# Mutating a helical minibinder against an AraC family regulator

The starting design was a 70-residue minibinder with two helices joined by a loop. Its target was an AraC family transcriptional regulator from Bifidobacterium longum, possibly just one domain of the protein.

Target sequence: MFDASGMRLIRMNMLLFEMLCHIDDAWTIDDSKESATSSTGDIQRITDYMSAHFASGITIVEIAQQFGYSREYFSRMFKRCSGVTPDQYLTEIRLQSSVDDLLNGDFTIAQVAERNGFSHPRSLARAFAARFGMTPVVFRRHYRVGSGDAGER

Starting binder sequence: SKKEKLEIKIKIAKALLDSNNEIGKAAKKAFESGEMPPSEYLPFKFHFQFQNFRQTAFLKKLEKRKKKAQ

Modelled complex:
Amino acid sequence: MFDASGMRLIRMNMLLFEMLCHIDDAWTIDDSKESATSSTGDIQRITDYMSAHFASGITIVEIAQQFGYSREYFSRMFKRCSGVTPDQYLTEIRLQSSVDDLLNGDFTIAQVAERNGFSHPRSLARAFAARFGMTPVVFRRHYRVGSGDAGER
Amino acid sequence: SKKEKLEIKIKIAKALLDSNNEIGKAAKKAFESGEMPPSEYLPFKFHFQFQNFRQTAFLKKLEKRKKKAQ
Repeated sequence: MFDASGMRLIRMNMLLFEMLCHIDDAWTIDDSKESATSSTGDIQRITDYMSAHFASGITIVEIAQQFGYSREYFSRMFKRCSGVTPDQYLTEIRLQSSVDDLLNGDFTIAQVAERNGFSHPRSLARAFAARFGMTPVVFRRHYRVGSGDAGER
Repeated sequence: SKKEKLEIKIKIAKALLDSNNEIGKAAKKAFESGEMPPSEYLPFKFHFQFQNFRQTAFLKKLEKRKKKAQ
């Protein structure tokens, strides 16, 4: 039975991967003073910050400023250290939380968008369809436990 | 050495990717057997897919770096 032990394994795997990314920075940094001051340890703090604030509609520019980086440097450093752009990471967090709201909550599509930091429902729908291959409406209808042919939401 | 550190990183990255894939297989098996409903499985599946994507990209970067160092 897949259970809480499986979730702990996924979390441990994720944390070890983040640690490997931090070690990669430390071991590949040469004599550059900028490299030595900018990357070690920051990625985990940045992803923790993203995870805590994604629903508030924060932008990548605001996150970069929070940590003292230009947007251009931030994007390059984040991708080098984490394997994805910060835009990809933030959008993914927002989409994964939206999936939870669609499957387990009683929210309209507009409410799901607002709750998860999308500027409006069209932004959610576009990103959601790009990631999951269907609209949020179709997704909820297809996968929601106990949803019948009750009125549209 | 620099080369030895890179090879250690590649070994660790491969082990983490393999472990992540095994966790995903176990969850898929639980879902297909009816043990796990879509409302639990799909959020889990999407977390796993994103980690798989990140880890695969990272490993490819390390292997490209290794080939350039040879």

The binder's first helix lay along the target helix carrying Asn13, Phe17, Leu20, Asp24 and Trp27, and its loop sat by target Phe2. The second helix began against target Leu103, Phe139 and Tyr143, crossed a hydrophobic patch around Val84 and Tyr89, and finished near Asp24. Along the way, binder Arg54 formed a salt bridge with target Glu18.

All the structures here were predicted, and the effects on binding were computed from their interfaces rather than measured. Each mutant was built on the running best and compared with it, and mutation sites always refer to the binder.

## Lysine 9 to arginine, glutamate 35 to asparagine, serine 39 to aspartate and arginine 54 to glutamate

This mutant ranked worse and was dropped. Its placement on the target was too uncertain to read new contacts from. One suspect was Glu54, which put a negative charge where arginine had paired with target Glu18, but any of the four mutations could have contributed.

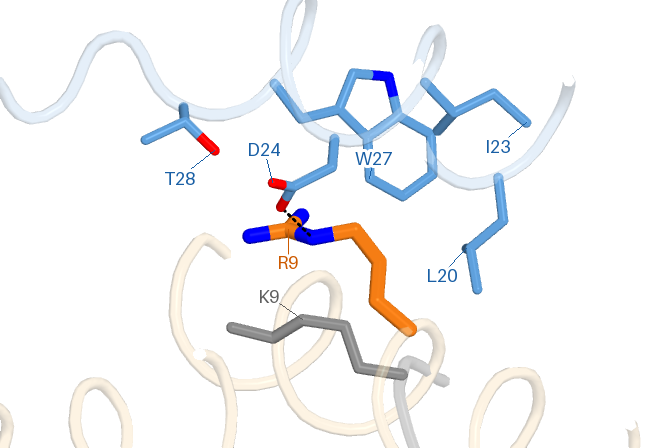
Lysine 9 to arginine near target Leu20, Asp24 and Trp27, with the old side chain gray, the new one orange and target residues blue. Each close-up shows one of several predicted models, with close polar atoms joined by dashes; the text follows the consensus of the predictions, so the two can differ.

## Phenylalanine 46 to methionine

Predicted binding was stronger, making this the running best. In the second helix, Phe46 had rested against target Val99, Phe132 and Phe139. Methionine gave up Phe139 but reached Leu95 and Gln96, and the backbone hydrogen bond to target Arg131 survived. A flexible hydrophobic chain probably fitted this pocket better than a rigid ring, even though binder Pro43 lost its contacts with target Val99 and Leu103.

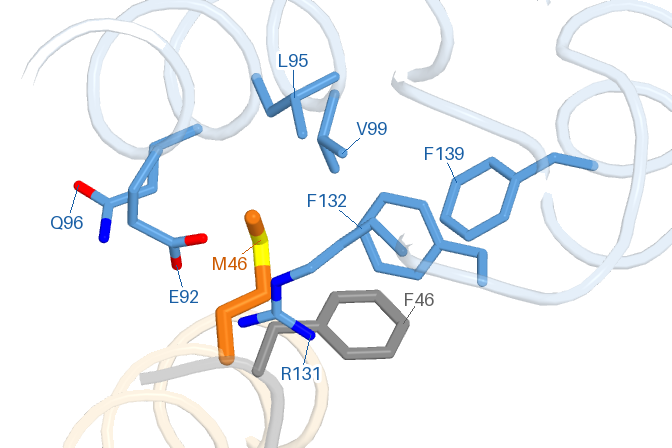
Phenylalanine 46 to methionine among target Leu95, Gln96, Val99, Phe132 and Phe139.

## Asparagine 20 to methionine and glutamine 49 to methionine

The pair ranked far worse and was discarded. Asn20 had only grazed target Asn13, while Gln49 had hydrogen bonded to target Arg131, a role methionine fills poorly. Losing that bond may have mattered, but the mutant gave no reliable binding pose, and neither mutation was tested alone.

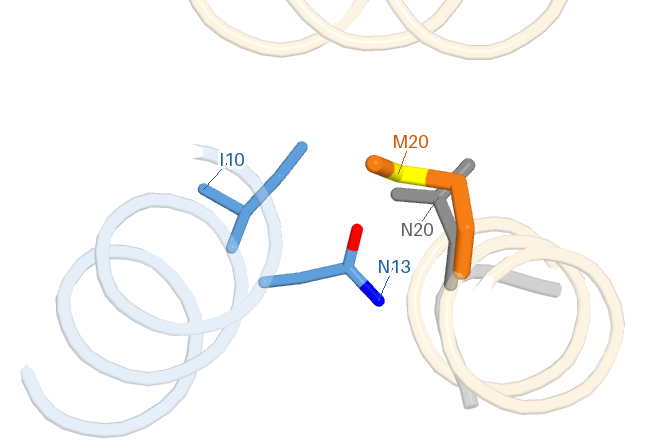
Asparagine 20 to methionine beside target Ile10 and Asn13.

## Glutamate 35 to lysine, alanine 57 to asparagine and phenylalanine 58 to tyrosine

This mutant outperformed the running best in silico, and all three mutations were kept. Late in the second helix, Asn57 hydrogen bonded to the backbone of target Gly83, where alanine had made no lasting contact. Tyr58 kept the ring against target Phe17, Leu20 and Cys21 and added a hydrogen bond to Asp24, suiting a hydrophobic patch with an acidic edge. Loop position 35 had no stable contact just before or after the change. The new hydrogen bonds were a plausible explanation, though neither was isolated.

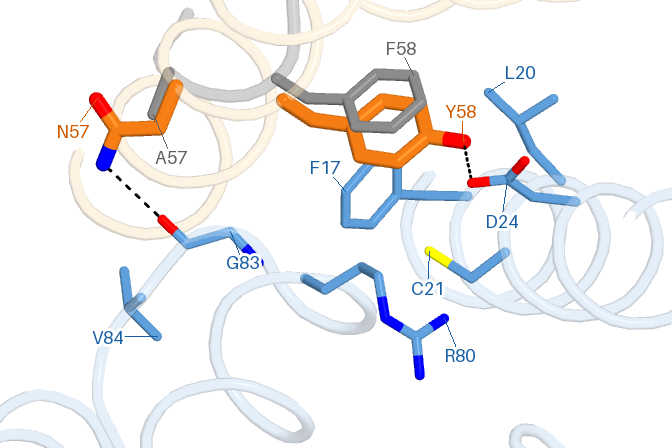
Phenylalanine 58 to tyrosine and alanine 57 to asparagine, with target Phe17, Leu20, Asp24 and Gly83.

## Alanine 13 to leucine and phenylalanine 44 to glutamine

Together these ranked better and were carried forward. Ala13, in the first helix, had scarcely reached target Leu20, whereas the longer leucine packed against both Phe17 and Leu20. Gln44 stayed on target Gly6, Met7 and Ile10 but let go of Phe2. Elsewhere, binder Leu42 picked up target Leu103, and binder Tyr58 left target Leu20. Better hydrophobic filling at position 13 may have helped, but the gain belonged to the pair.

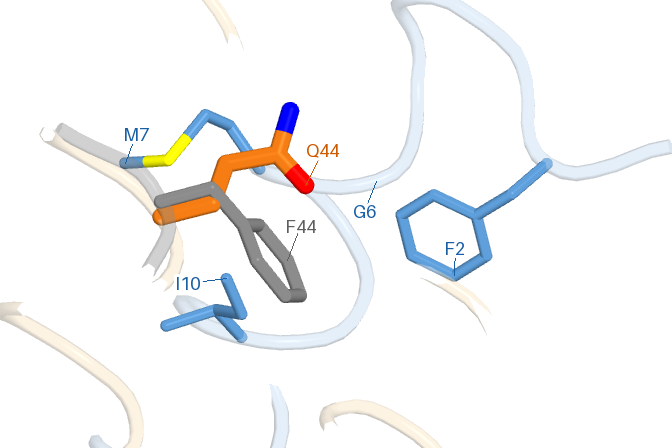
Phenylalanine 44 to glutamine by target Phe2, Gly6, Met7 and Ile10.

## Lysine 5 to arginine

The ranking stayed about the same, so lysine remained. Both long, positive side chains lay against target Trp27, and arginine found no additional partner.

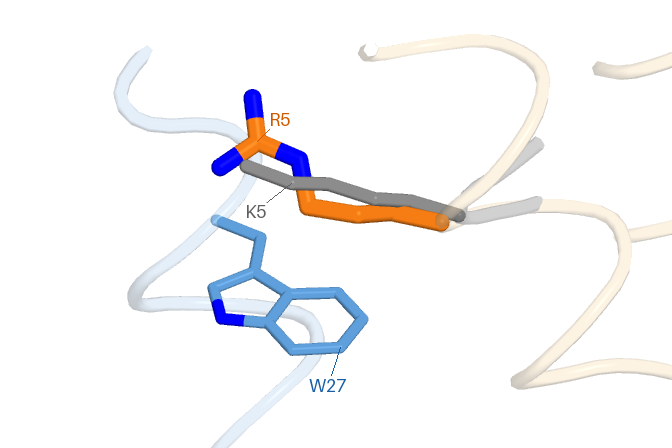
Lysine 5 to arginine against target Trp27.

## Methionine 36 to lysine

Predicted binding was essentially unchanged, and the mutation was not kept. Neither side chain at this loop position made consistent contact with the target, which probably explained the tolerance for a charge. Binder Gln44 lost its contact with target Gly6 at no evident cost.

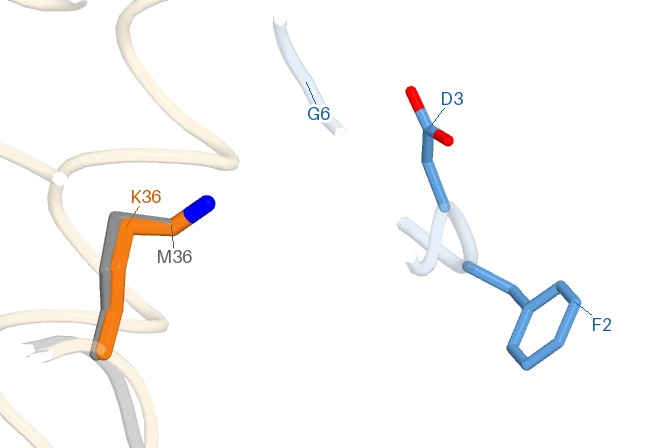
Methionine 36 to lysine near target Phe2, Asp3 and Gly6.

## Leucine 42 to tyrosine

This mutant underperformed by a wide margin in silico and was set aside. Leu42, early in the second helix, had nestled among target Leu103, Phe139 and Tyr143. Tyrosine kept the aromatic neighbors but lost Leu103. Later mutants shed that contact harmlessly, so a poor fit of the larger, polar-tipped ring seemed the likelier problem.

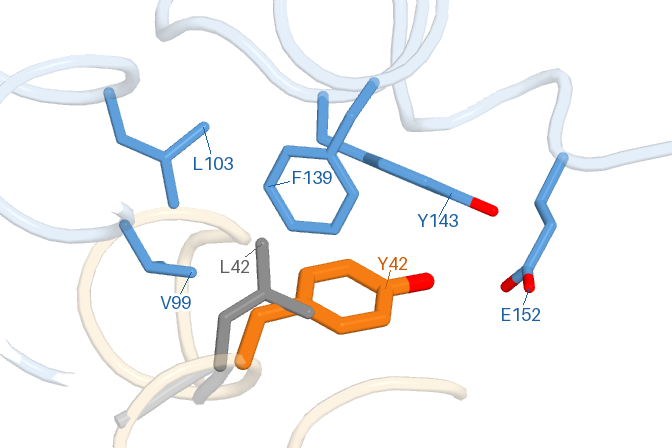
Leucine 42 to tyrosine among target Leu103, Phe139 and Tyr143.

## Lysine 5 to glycine and glutamine 44 to proline

Predicted binding was weaker, and the running best stood. Gly5 had no side chain to lay across target Trp27. Pro44 touched target Phe2 instead of Gly6, Met7 and Ile10, while binder Leu42 and His47 lost target Leu103 and Met7, respectively. Glycine and proline both tend to destabilize helices, so either could have hurt beyond the lost packing.

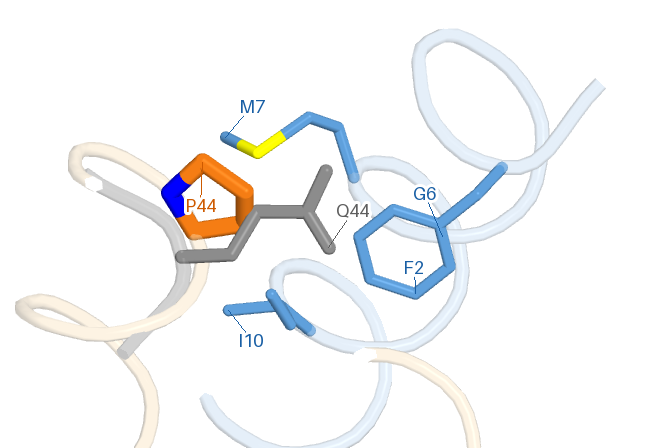
Glutamine 44 to proline beside target Phe2, Gly6, Met7 and Ile10.

## Arginine 54 to tryptophan

The mutant ranked far worse, so arginine stayed. Tryptophan preserved the packing on target Phe17 and Val84 and the hydrogen bond to the Ser82 backbone, and even reached Tyr89. However, it could not form the salt bridge with target Glu18. Its bulk may also have displaced its neighbors: binder Phe50 left target Val84, and binder Asn57 and Lys61 lost their hydrogen bonds to the target backbone at Gly83 and Arg80.

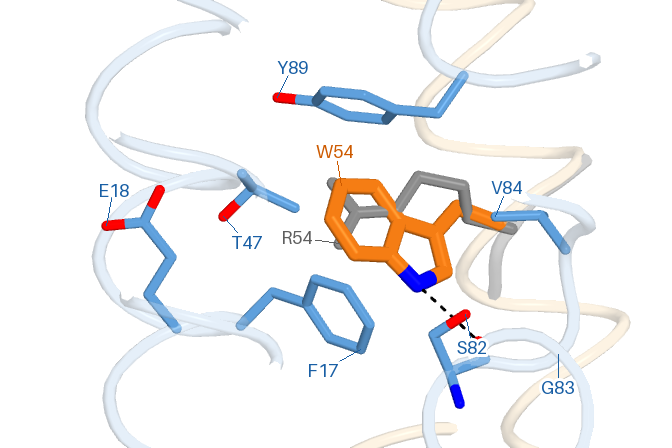
Arginine 54 to tryptophan, with target Phe17, Glu18, Ser82, Val84 and Tyr89.

## Phenylalanine 31 to glutamate, glutamine 44 to glutamate and phenylalanine 53 to histidine

This combination underperformed in silico and went no further. Position 31 only brushed target Tyr143 with either side chain. Glu44 kept target Met7 and gained Phe2 but lost Gly6 and Ile10, and His53 drew back from target Val84 and Gln88, where phenylalanine had packed. Binder Ile12 and Leu42 also lost contacts. Adding polarity at largely hydrophobic sites was a possible cause, though no single mutation could be blamed.

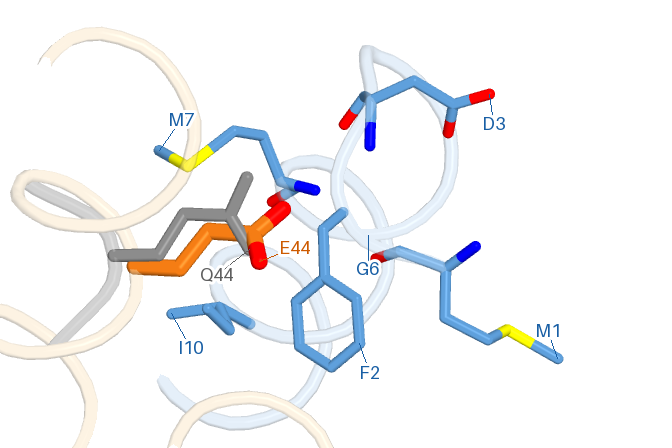
Glutamine 44 to glutamate near target Phe2, Met7 and Ile10.

## Lysine 9 to leucine

Leucine ranked better and joined the running best. It still packed against target Asp24 and Trp27, but gave up lysine's salt bridge with Asp24 and its contact with Leu20. Nearby, binder Ile8 reached target Trp27, binder Lys5 formed a salt bridge with target Asp31, and binder Tyr58 replaced Leu13 on target Leu20. A compact, helix-friendly hydrophobic residue may have seated the first helix better against the tryptophan. The gain came despite binder Arg54 losing its salt bridge with target Glu18.

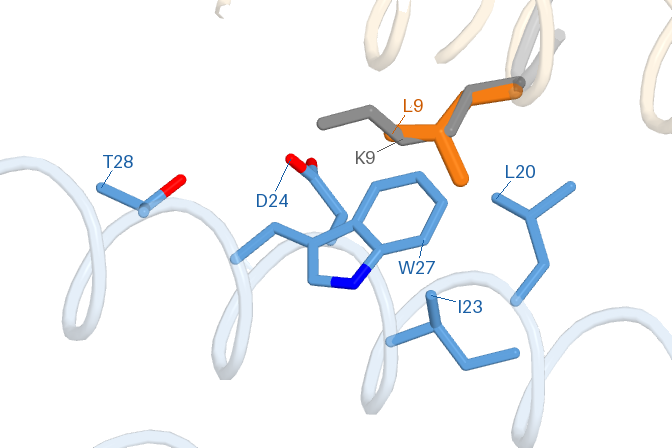
Lysine 9 to leucine beside target Leu20, Asp24 and Trp27.

## Proline 38 to glutamine, serine 39 to glutamine and glutamate 63 to lysine

These left the ranking about level and were not adopted. At the start of the second helix, Gln38 added a hydrogen bond to the backbone of target Tyr143. Gln39 bonded to target Ser147 and packed on Leu103, which binder Leu42 released. Position 63 stayed clear of the target. The new bonds lay at the rim of the interface, where competition from water may have limited their value.

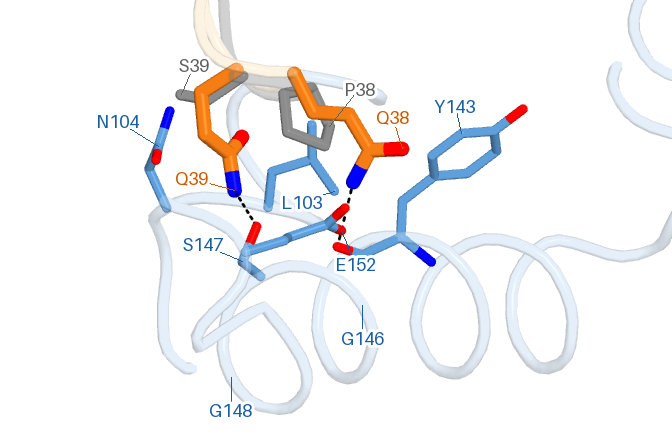
Proline 38 to glutamine and serine 39 to glutamine, with target Leu103, Tyr143 and Ser147.

## Proline 37 to serine, proline 38 to glutamate, phenylalanine 48 to tyrosine and phenylalanine 53 to leucine

Predicted binding hardly moved, and the running best was retained. Position 37 remained out of contact, and Glu38 leaned on target Tyr143 as proline had. Tyr48 lost target Ile10, while Leu53 held target Val84 but not Gln88. Binder Ile8 and Leu42 also shed contacts. These losses seemed tolerable, although offsetting effects could not be excluded.

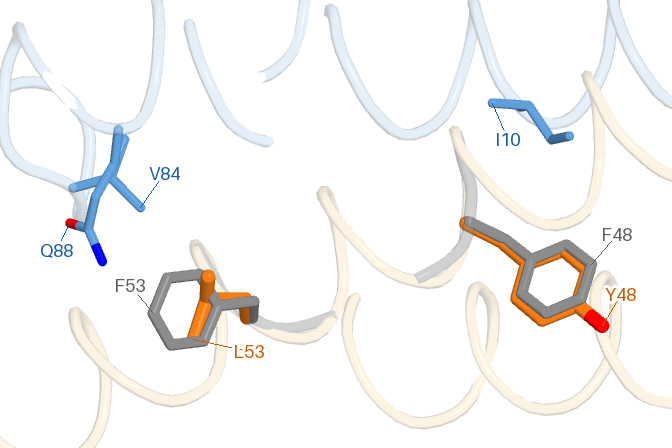
Phenylalanine 53 to leucine and phenylalanine 48 to tyrosine, with target Ile10, Val84 and Gln88.

## Methionine 36 to isoleucine and proline 38 to glutamine

The pair performed on a par with the running best in silico and was not kept. Like methionine, Ile36 found no steady partner. Gln38 again hydrogen bonded to the backbone of target Tyr143, and binder Leu42 again left target Leu103, with no net benefit.

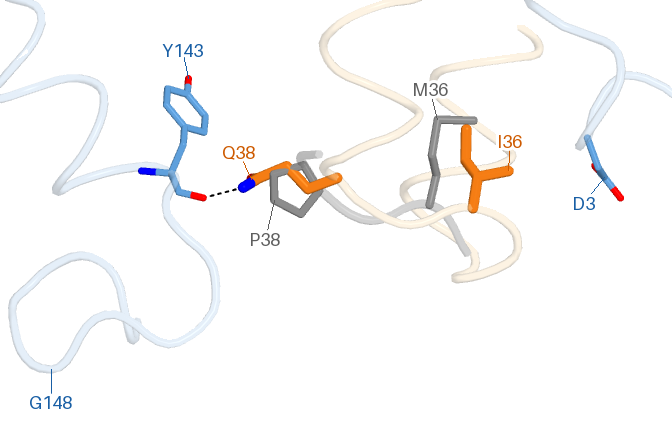
Proline 38 to glutamine and methionine 36 to isoleucine, with target Asp3 and Tyr143.

## Lysine 5 to arginine, methionine 36 to isoleucine, proline 38 to glutamine and proline 43 to lysine

This mutant ranked better and became the running best. Arg5 kept lysine's packing on target Trp27 and the salt bridges now seen with Asp30 and Asp31, adding a hydrogen bond to the Trp27 backbone. Lys43 reached target Met7, where proline had made no regular contact, and Gln38 stayed on target Tyr143. Binder Ile36, Pro37 and Glu40 all settled against target Phe2. Binder Arg54 regained its salt bridge, while Ile8 and Leu42 lost target Trp27 and Leu103, respectively.

The mutations at 36 and 38 had just been neutral together, so removing a helical proline at 43 may have let this region repack. Lys43 was never isolated, however, and Arg5 had been tested alone only before Leu9 was introduced.

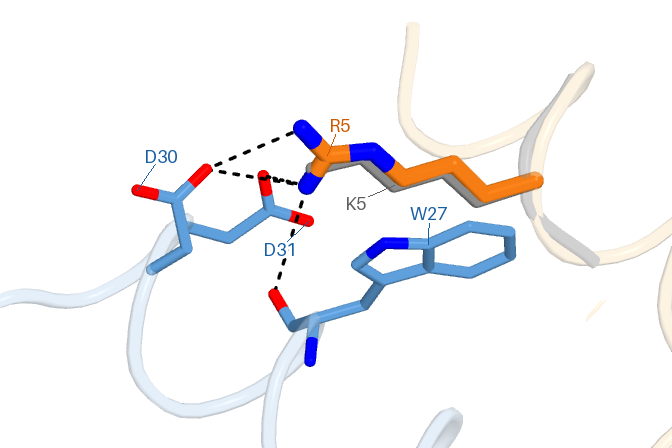
Lysine 5 to arginine beside target Trp27, Asp30 and Asp31.

## Arginine 5 to glutamate, leucine 9 to methionine, glutamine 51 to arginine and arginine 54 to leucine

Predicted binding was much weaker, and the mutant was dropped. Glu5 still touched target Trp27 but lost the hydrogen bond and salt bridges, bringing a negative charge near Asp30 and Asp31. Leu54 packed on target Met14, Phe17 and Val84 but could not bond to Glu18 or Ser82. Met9 added target Leu20, Arg51 added target Ile10, and the contacts around target Phe2 shifted. Losing both arginines' polar interactions probably outweighed the extra packing, though the effects could not be separated.

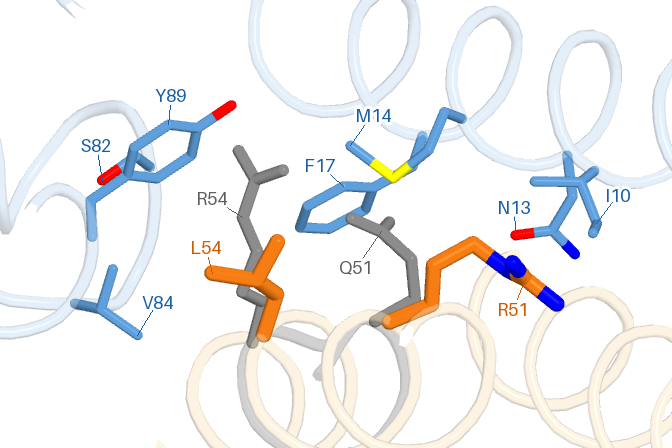
Arginine 54 to leucine and glutamine 51 to arginine, with target Ile10, Met14, Phe17, Ser82 and Val84.

## Glutamine 38 to methionine

The mutant ranked about the same, so glutamine stayed. Both side chains packed against target Tyr143. The salt bridge between binder Arg54 and target Glu18 disappeared without an evident penalty, suggesting that this bridge alone did not explain the arginine's value.

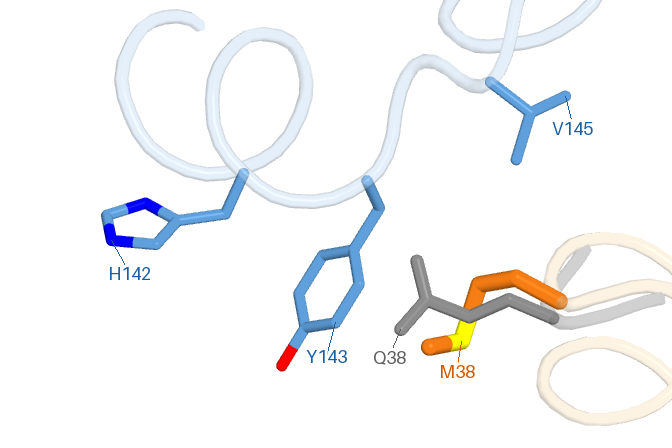
Glutamine 38 to methionine near target His142 and Tyr143.

## The overall best and what the target wants

The overall best was the mutant that introduced Lys43. It ranked far better than the start and had a confidently predicted interface. Its new residues were Arg5, Leu9, Leu13, Lys35, Ile36, Gln38, Lys43, Gln44, Met46, Asn57 and Tyr58.

Final binder sequence: SKKERLEILIKILKALLDSNNEIGKAAKKAFESGKIPQSEYLKQKMHFQFQNFRQTNYLKKLEKRKKKAQ

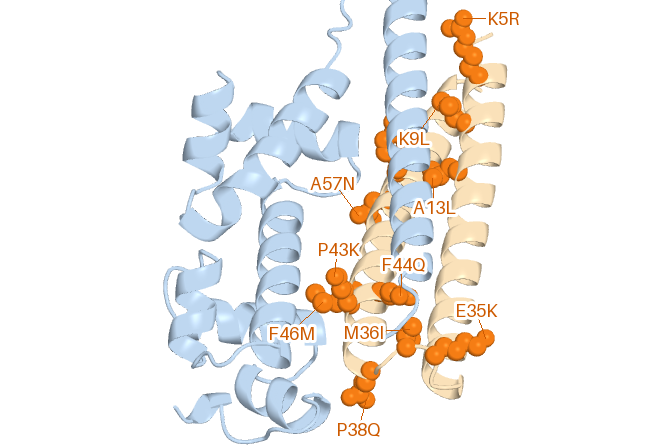
The final complex, with the target pale blue, the binder pale orange and side chains that differ from the start as orange spheres.

The predictions favored hydrophobic side chains of the right shape: methionine at 46 in the target's Leu95, Val99 and Phe132 pocket, leucine at 42 against target Phe139 and Tyr143, and leucine at 9 by target Trp27. They also favored arginine at 54, which could pack on target Phe17 and Val84 while reaching Glu18 and the Ser82 backbone.

Evidence from combined mutations supported a positive residue at 5 near target Asp30 and Asp31, leucine at 13 on target Phe17, and hydrogen bonding from binder Gln49, Asn57 and Tyr58 to target Arg131, Gly83 and Asp24. Binder positions 36 and 38 were permissive.

The clearest things to avoid were bulky aromatics at 42 and 54. Less certainly, the predictions disfavored glutamate facing the target's acidic residues, glycine at 5, and proline or glutamate at 44.